Mutating a nanobody against an archaeal MoaD family protein

The nanobody covers a patch of this archaeal MoaD family protein made up of mostly hydrophobic strand residues, a loop carrying an arginine and a phenylalanine, and the C-terminal tail. All structures and binding effects here are computed rather than measured, so they may be mistaken.

Target sequence: MANVTLKLVAIFTDDVGLTYINYDNVDTLGEIINQFMDQYGRKIRKSFVDSQGKLENHAIILVNGRNHLFLDGLDTKLRDGDEIVLSPPIVGG

Starting nanobody: QLQLVESGGGLVQAGGSMRLSCAASRNISNYVVGWHRQAPGKQRELVAKIDGGRTDYADSVKGRFTISRDNTKNTVYLQMNSLKVEDTAVYYCAADLEYLYGVYWGQGTQVTVSS

In silico complex, binder last:
Amino acid sequence: MANVTLKLVAIFTDDVGLTYINYDNVDTLGEIINQFMDQYGRKIRKSFVDSQGKLENHAIILVNGRNHLFLDGLDTKLRDGDEIVLSPPIVGG
Amino acid sequence: QLQLVESGGGLVQAGGSMRLSCAASRNISNYVVGWHRQAPGKQRELVAKIDGGRTDYADSVKGRFTISRDNTKNTVYLQMNSLKVEDTAVYYCAADLEYLYGVYWGQGTQVTVSS
Repeated sequence: MANVTLKLVAIFTDDVGLTYINYDNVDTLGEIINQFMDQYGRKIRKSFVDSQGKLENHAIILVNGRNHLFLDGLDTKLRDGDEIVLSPPIVGG
Repeated sequence: QLQLVESGGGLVQAGGSMRLSCAASRNISNYVVGWHRQAPGKQRELVAKIDGGRTDYADSVKGRFTISRDNTKNTVYLQMNSLKVEDTAVYYCAADLEYLYGVYWGQGTQVTVSS
């Protein structure tokens, strides 16, 4: 179980109205993403939310700077003080 | 723009070996490169990655699969030995472009392991 911070970037900050969200006593990245989408998913523009209300795959999720797809994906185990970044990709390369 | 093209997939009997190749359109020595696979009805999963000289593997493939890189050919390989029916999947090459540029994917190559 870990206490971590989710940092929102660009359109996610704009749509949600927050830059940082703290999560306490979480185990995996997936728990964070699920809690975040449960609470804020309806505010996020539809280009980043699929037909089932889940975050689209082109959204970028970093754990301490590493793309989660090069860790254990949503099963990535979190540690206290981990910084998670949720961002759209940089356009044009 | 970076392009990744996988090759080397096909049909193989359980216990056999197969080598996949991922050819990049430009130098990828600075990126973390990985092989992911997606079996029918399952989520895509990372099976191996190479970051400079370091390699990492999923537990399900450790000791059987080896990722390597040939920087002179802009190519990353996945040597798969002692193949099991459970290794049947589409295998994707992926490069982490770092920062907020996202992950770039190839089109995939089918690997089918028959009993």

Numbering is sequential along each chain and follows no antibody scheme. In the starting model, target F70 sits among binder V32, H36, L46, K49, A94, D96 and V103. Binder D51 and D96 form salt bridges with target R66, while L100 and Y101 in CDR3 rest against target I90 in the tail. Every mutation is in the binder, and each trial is built on and compared with the best design so far.

Trial 1 is V33F+D96V+Y101S, which on this prediction would make binding weaker. Beforehand, binder V33 in CDR1 only grazes target F70, D96 pairs with target R66, and Y101 lies against target I90. Valine cannot keep the salt bridge and serine offers little packing surface, but the variant has no reliable pose and the blame cannot be divided.

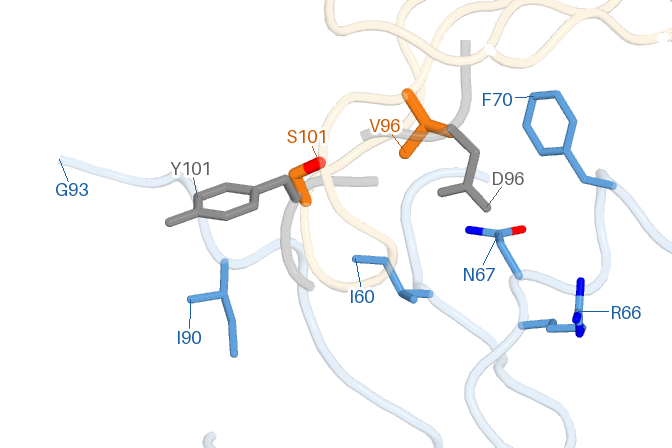
Y101S and D96V near target R66, F70 and I90, with old side chains gray, new ones orange and target residues blue. These views use one predicted model apiece and draw its polar contacts as dashes; the text goes by what most predictions agree on, which may be fewer bonds.

Trial 2, R54S, is worth a look because it doesn't move predicted binding. Neither arginine nor serine at this CDR2 position keeps up a contact with the target, which probably explains why the charge is dispensable. The mutation is not kept.

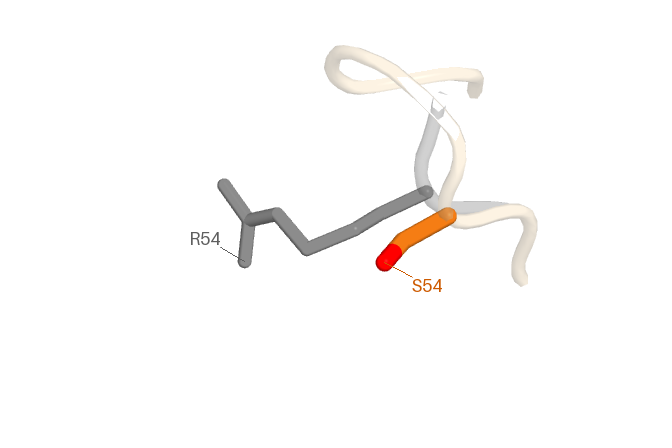
R54S, with no target residue near enough to draw.

In trial 3, under G34R, predicted affinity goes down sharply. Binder G34 in CDR1 lies at the edge of target F70. No trustworthy pose emerges with arginine, but a long, charged side chain plausibly crowds the space that the phenyl ring needs.

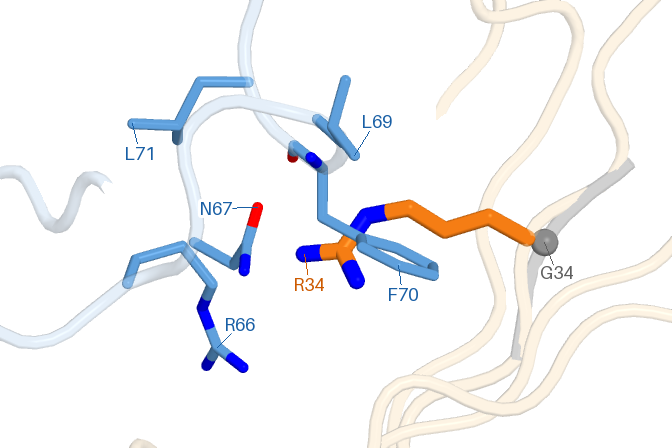
G34R laid onto the earlier design's pose, beside target R66, N67, L69, F70 and L71.

In trial 4, as a result of V33L+D96P+L100I, much of the predicted affinity is lost. Binder L100 had touched target I60, S87 and I90 and made a backbone hydrogen bond to I90. Isoleucine branches closer to that backbone, while proline removes the acid facing target R66 and constrains CDR3. Either could matter, as could V33L near target F70, and the model cannot place the variant with confidence.

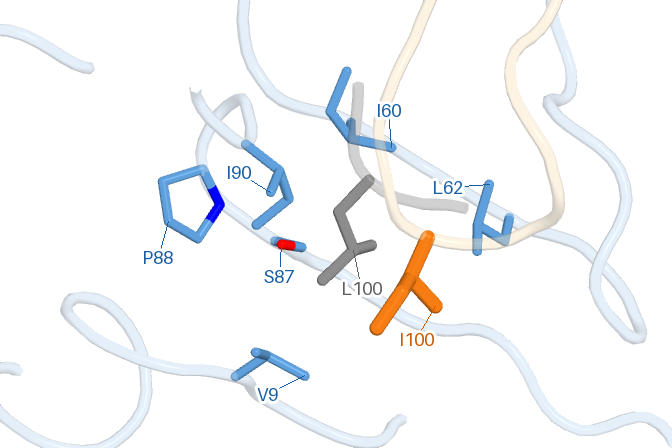
L100I among target V9, I60, L62, S87 and I90.

Trial 5 is G34A+D96L+G102I, which would make binding much weaker on this prediction. Two binder glycines gain side chains, one near target F70 and one near target I60, and leucine replaces a salt-bridge partner of target R66. Crowding and lost charge pairing are reasonable guesses, with no dependable pose to check them against.

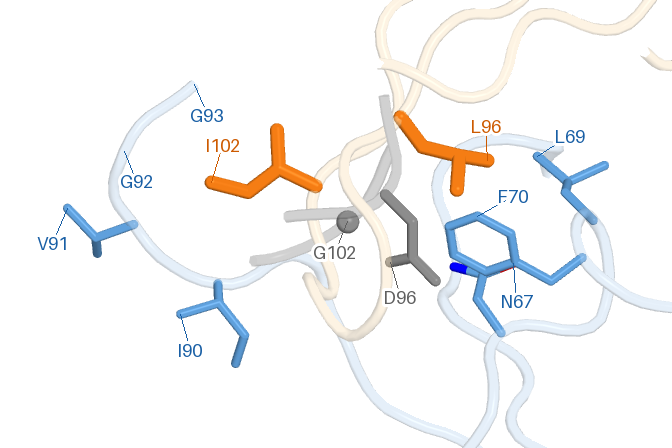
D96L and G102I with target N67, F70, I90 and V91.

Trial 6, Y101N, deserves a look because it is predicted to improve binding. Asparagine only brushes target I90, where tyrosine packed against it. Elsewhere, binder V32 and E98 come to rest on target R66, and binder D96 gains a hydrogen bond to the backbone of target N67. Binder D51 loses its salt bridge, and L100 leaves target I60 and S87. The smaller residue may let CDR3 settle closer to the target loop. Y101N is carried forward.

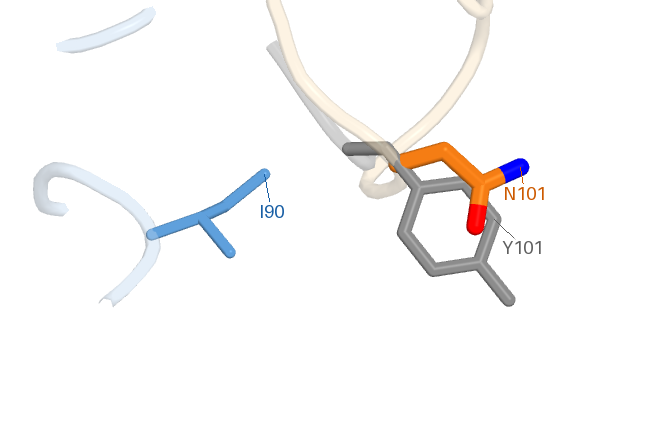
Y101N beside target I90, with the old binder laid onto the new pose.

In trial 7, under R54S+Y99G+N101Y, computed affinity goes down. Binder Y99 had rested on target G65 and hydrogen-bonded to it through the backbone, whereas glycine just skims target L62. The restored Y101 meets target I90 and binder D51 regains target R66, but binder D96 loses its bonds to target R66 and N67. Position 54 still makes no lasting contact, so a looser CDR3 hold on the target loop seems the likelier cause.

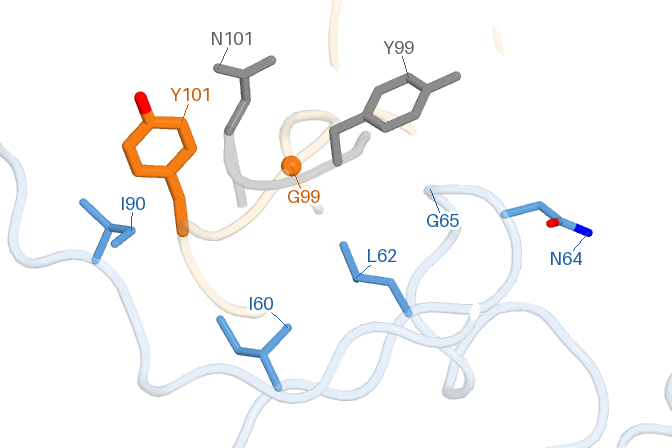
Y99G and N101Y with target I60, L62, G65 and I90.

In trial 8, as a result of E98D, a great deal of modelled affinity is lost. In the best design so far, binder E98 lies along target R66 and forms a salt bridge with it. Aspartate has the same charge but is one carbon shorter, and it apparently cannot reach. Binder D96 also loses its bonds to target R66 and N67, and Y99 its bond to target G65. The return of the D51 salt bridge does not appear to compensate.

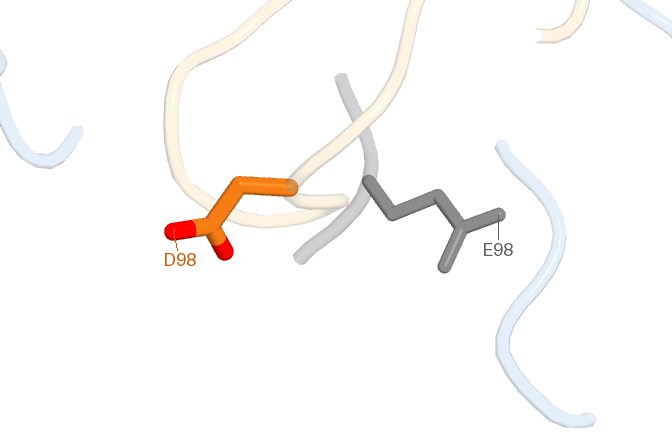
E98D, with the old binder laid onto the new pose and no target residue close enough to draw.

Trial 9 is A94I, and on this prediction it would make binding far weaker. Binder A94, at the base of CDR3, sits directly against target F70. The variant cannot be placed reliably, but the likely lesson is that a hydrophobic pocket needs room: a branched side chain may fill the space meant for the ring.

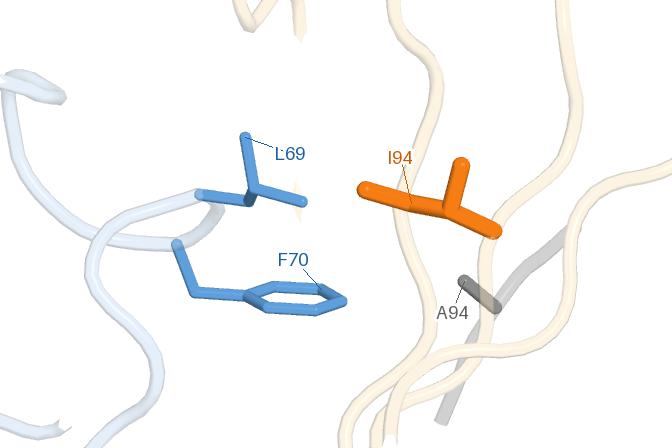
A94I next to target L69 and F70.

Trial 10, D96Y, merits a look because it leaves predicted binding about where it was. Aspartate had engaged target R66, N67 and F70, while tyrosine makes no stable contact and the nanobody adopts a different pose. The contacts don't explain the even result, so I would not read tyrosine as a substitute in the original arrangement. D96 stays.

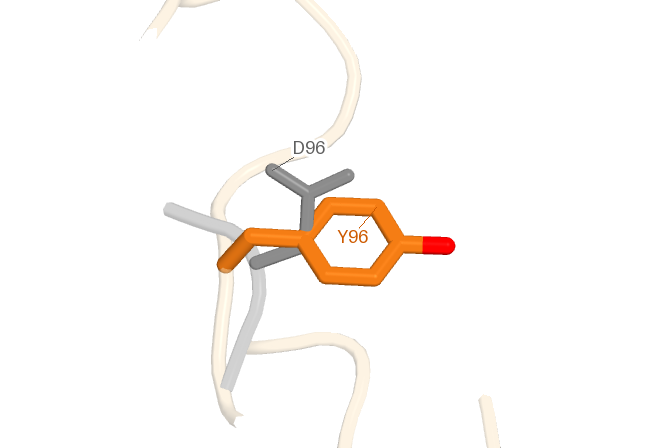
D96Y, with the old binder laid onto the new pose and no target residue within drawing range.

In trial 11, under Y99F+L100H+Y104T, expected affinity drops steeply. Locally little seems to suffer: binder F99 still lies on target G65, H100 touches target I90 and bonds to its backbone, and position 104 has no steady partner before or after. However, binder E98 lets go of target R66, echoing trial 8. That may be the cost, though no single mutation can be tied to it.

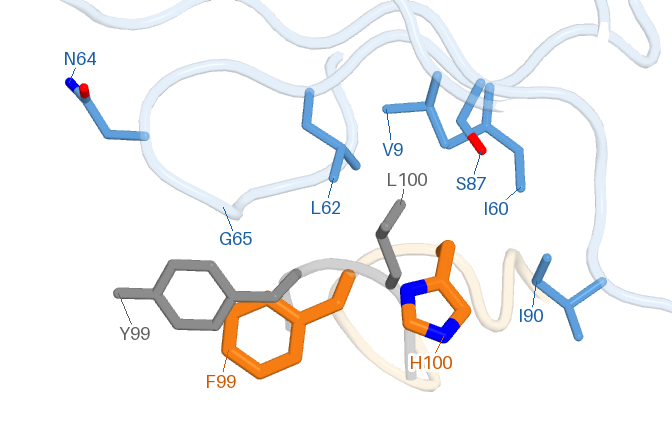
L100H and Y99F with target L62, G65, S87 and I90.

In trial 12, as a result of K49P+L100P+N101I, predicted affinity is lost by a wide margin. Proline at 49 in CDR2 gives up the lysine's hydrogen bond to the backbone of target F70. Binder P100 still holds target I90, which I101 scarcely reaches. Binder D96 and E98 both lose their salt bridges to target R66, which probably outweighs D51 regaining one and Y99 finding target V9 and S87.

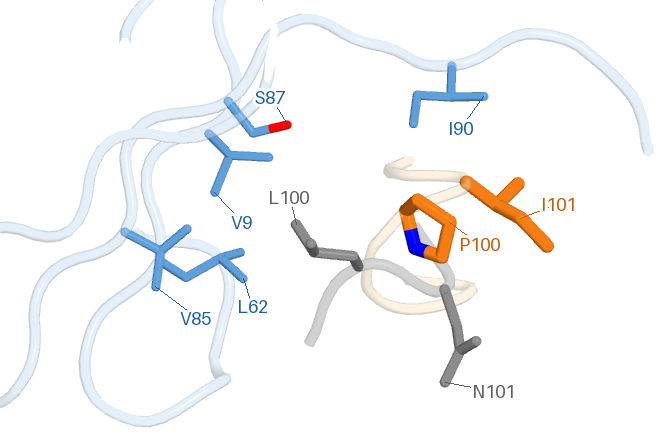
L100P and N101I with target V9, L62, V85, S87 and I90.

Trial 13 is A94L+L100W+G102Q, which the prediction says would make binding much weaker. All three mutations add bulk, at 94 against target F70 and at 100 and 102 beside target I90. There is no convincing pose to inspect. A94L fits the crowding suspected in trial 9, but it is not tested alone.

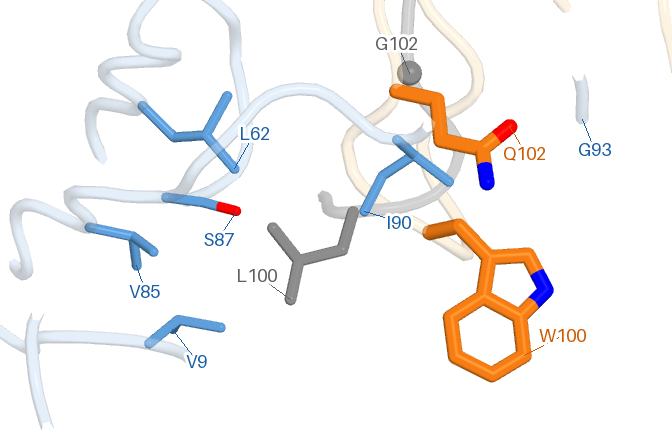
L100W and G102Q with target L62, S87, I90 and G93.

Trial 14, Y99I, is worth a look because it severely impairs modelled binding. Isoleucine turns to target L62, abandoning both the packing and the backbone hydrogen bond at target G65. Neighbouring binder E98 also separates from target R66. A side chain branched at its first carbon may disfavor the loop shape that supports these contacts.

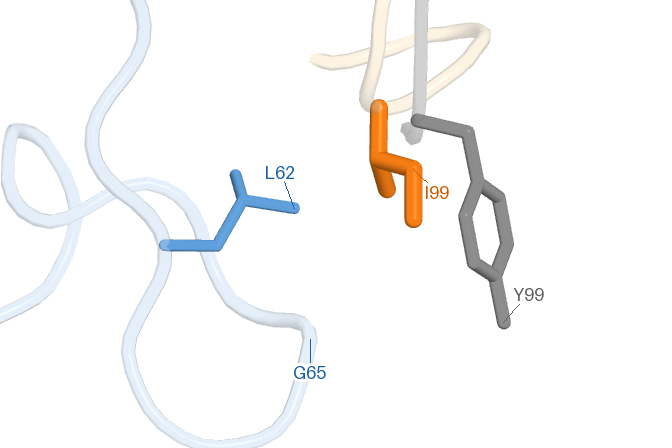
Y99I near target L62 and G65, with the old binder laid onto the new pose.

In trial 15, under G52D+Y99G+N101Y, predicted affinity goes up greatly. Where N101 hardly met the target, Y101 now nestles among target V9, L62, V85, S87 and I90, a largely hydrophobic surface suited to an aromatic ring. Its backbone hydrogen-bonds to target I90 and V91. Binder G99 keeps the backbone bond to target G65, E98 moves from target R66 to G65, and L100 and Y104 reach target V91 and G92 respectively.

Glycine may give CDR3 the freedom to seat the tyrosine, yet trial 7 has the same two CDR3 mutations and fares worse. The difference is G52D in place of R54S, and neither CDR2 position has a lasting target contact, so the contacts don't explain it. All three mutations are carried forward.

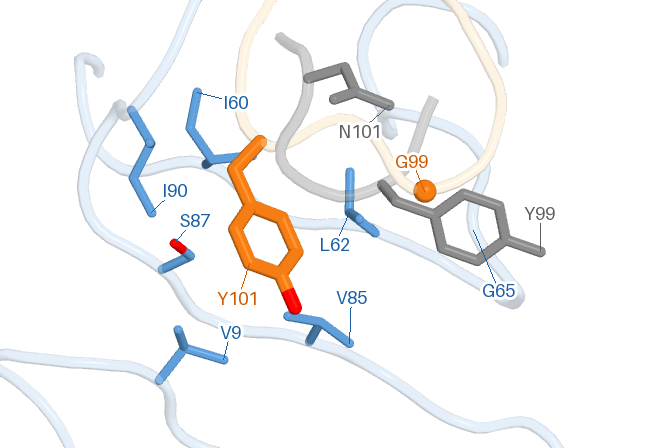
N101Y and Y99G with target V9, L62, G65, V85, S87 and I90, the old binder laid onto the new pose.

In trial 16, as a result of L100I+Y101V+G102L, much computed affinity is lost. Binder L100 had leaned on target V91, with G102 lightly touching target I60 and V91. Valine is probably too short to cover the strand surface as Y101 does, and leucine at 102 may crowd the tail. Without a credible pose, both remain inferences.

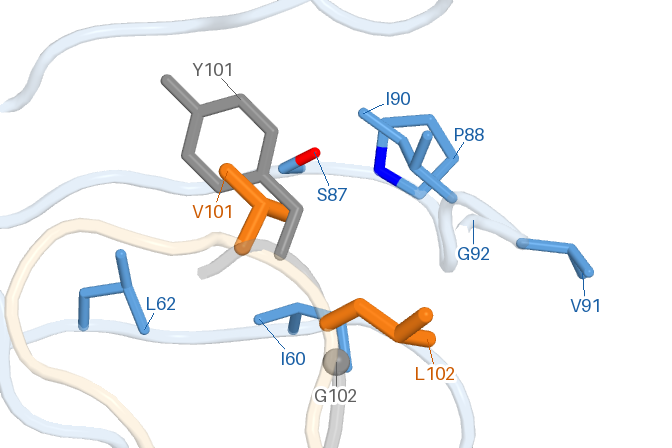
Y101V and G102L with target I60, L62, S87, I90 and V91.

Trial 17 is A95I+G99I+L100D, and on this prediction it would make binding far weaker. Binder position 95 stays marginal to target F70. I99 exchanges the backbone bond at target G65 for contacts with target S87 and I90, while D100 bonds to the backbone of I90 but lacks the leucine's packing on target V91. Binder Y101 loses target V9 and L62, suggesting that CDR3 has shifted and partly unseated the ring.

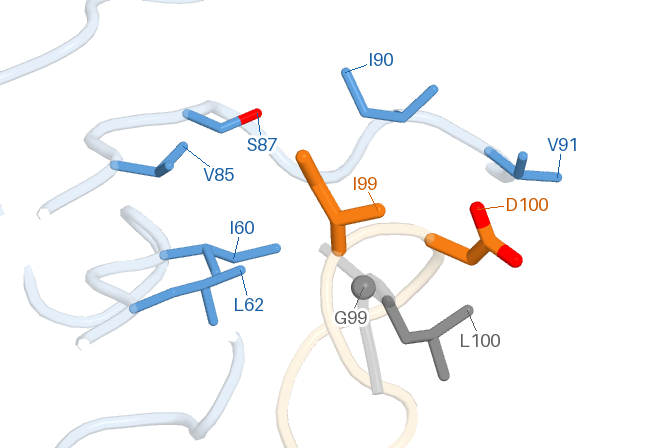
G99I and L100D with target L62, S87, I90 and V91, the old binder laid onto the new pose.

The best design overall comes from trial 15. It has a confidently modelled interface and is predicted to bind far better than the start. Because position 101 returns to tyrosine, its net change is just G52D+Y99G.

Final nanobody: QLQLVESGGGLVQAGGSMRLSCAASRNISNYVVGWHRQAPGKQRELVAKIDDGRTDYADSVKGRFTISRDNTKNTVYLQMNSLKVEDTAVYYCAADLEGLYGVYWGQGTQVTVSS

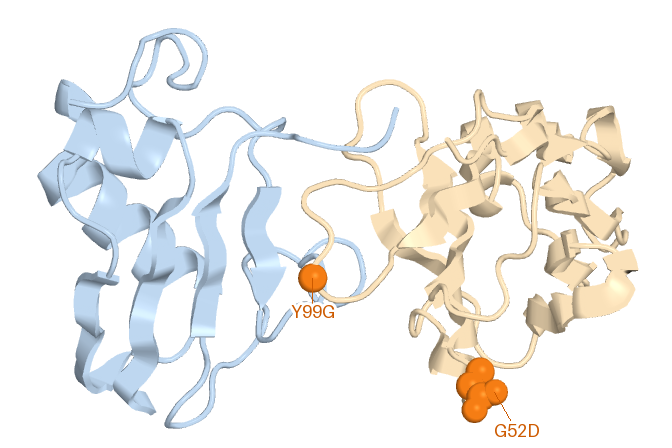
The whole final complex, with the target pale blue, the binder pale orange and side chains that differ from the start as orange spheres.

The predictions favor a binder that encloses target F70 without crowding it. Binder V32, H36, L46, A94, D96 and V103 surround the ring, while H36 and K49 hydrogen-bond to the nearby target backbone. Small residues are favored at 34 and 94, where G34R and A94I are each very costly alone.

At the target's G65 to N67 stretch, they favor an acid and backbone pairing: binder D96 bonds to target R66 and N67, E98 lies against the loop, and position 99 hydrogen-bonds to target G65. Both variants with isoleucine at 99 fare badly, and regaining the salt bridge from binder D51 never accompanies an improvement.

On the strands and tail, they favor an aromatic Y101 seated among target V9, L62, V85, S87 and I90, a hydrophobic L100 against target V91, and backbone bonds from binder Y101 and V103 to the tail. That arrangement appears with G99 and D52 together, so they are best kept as a set. The changes to avoid are bulk in the F70 pocket, a shorter acid at 98, isoleucine at 99 and, on weaker evidence from combined mutations, larger residues at 102.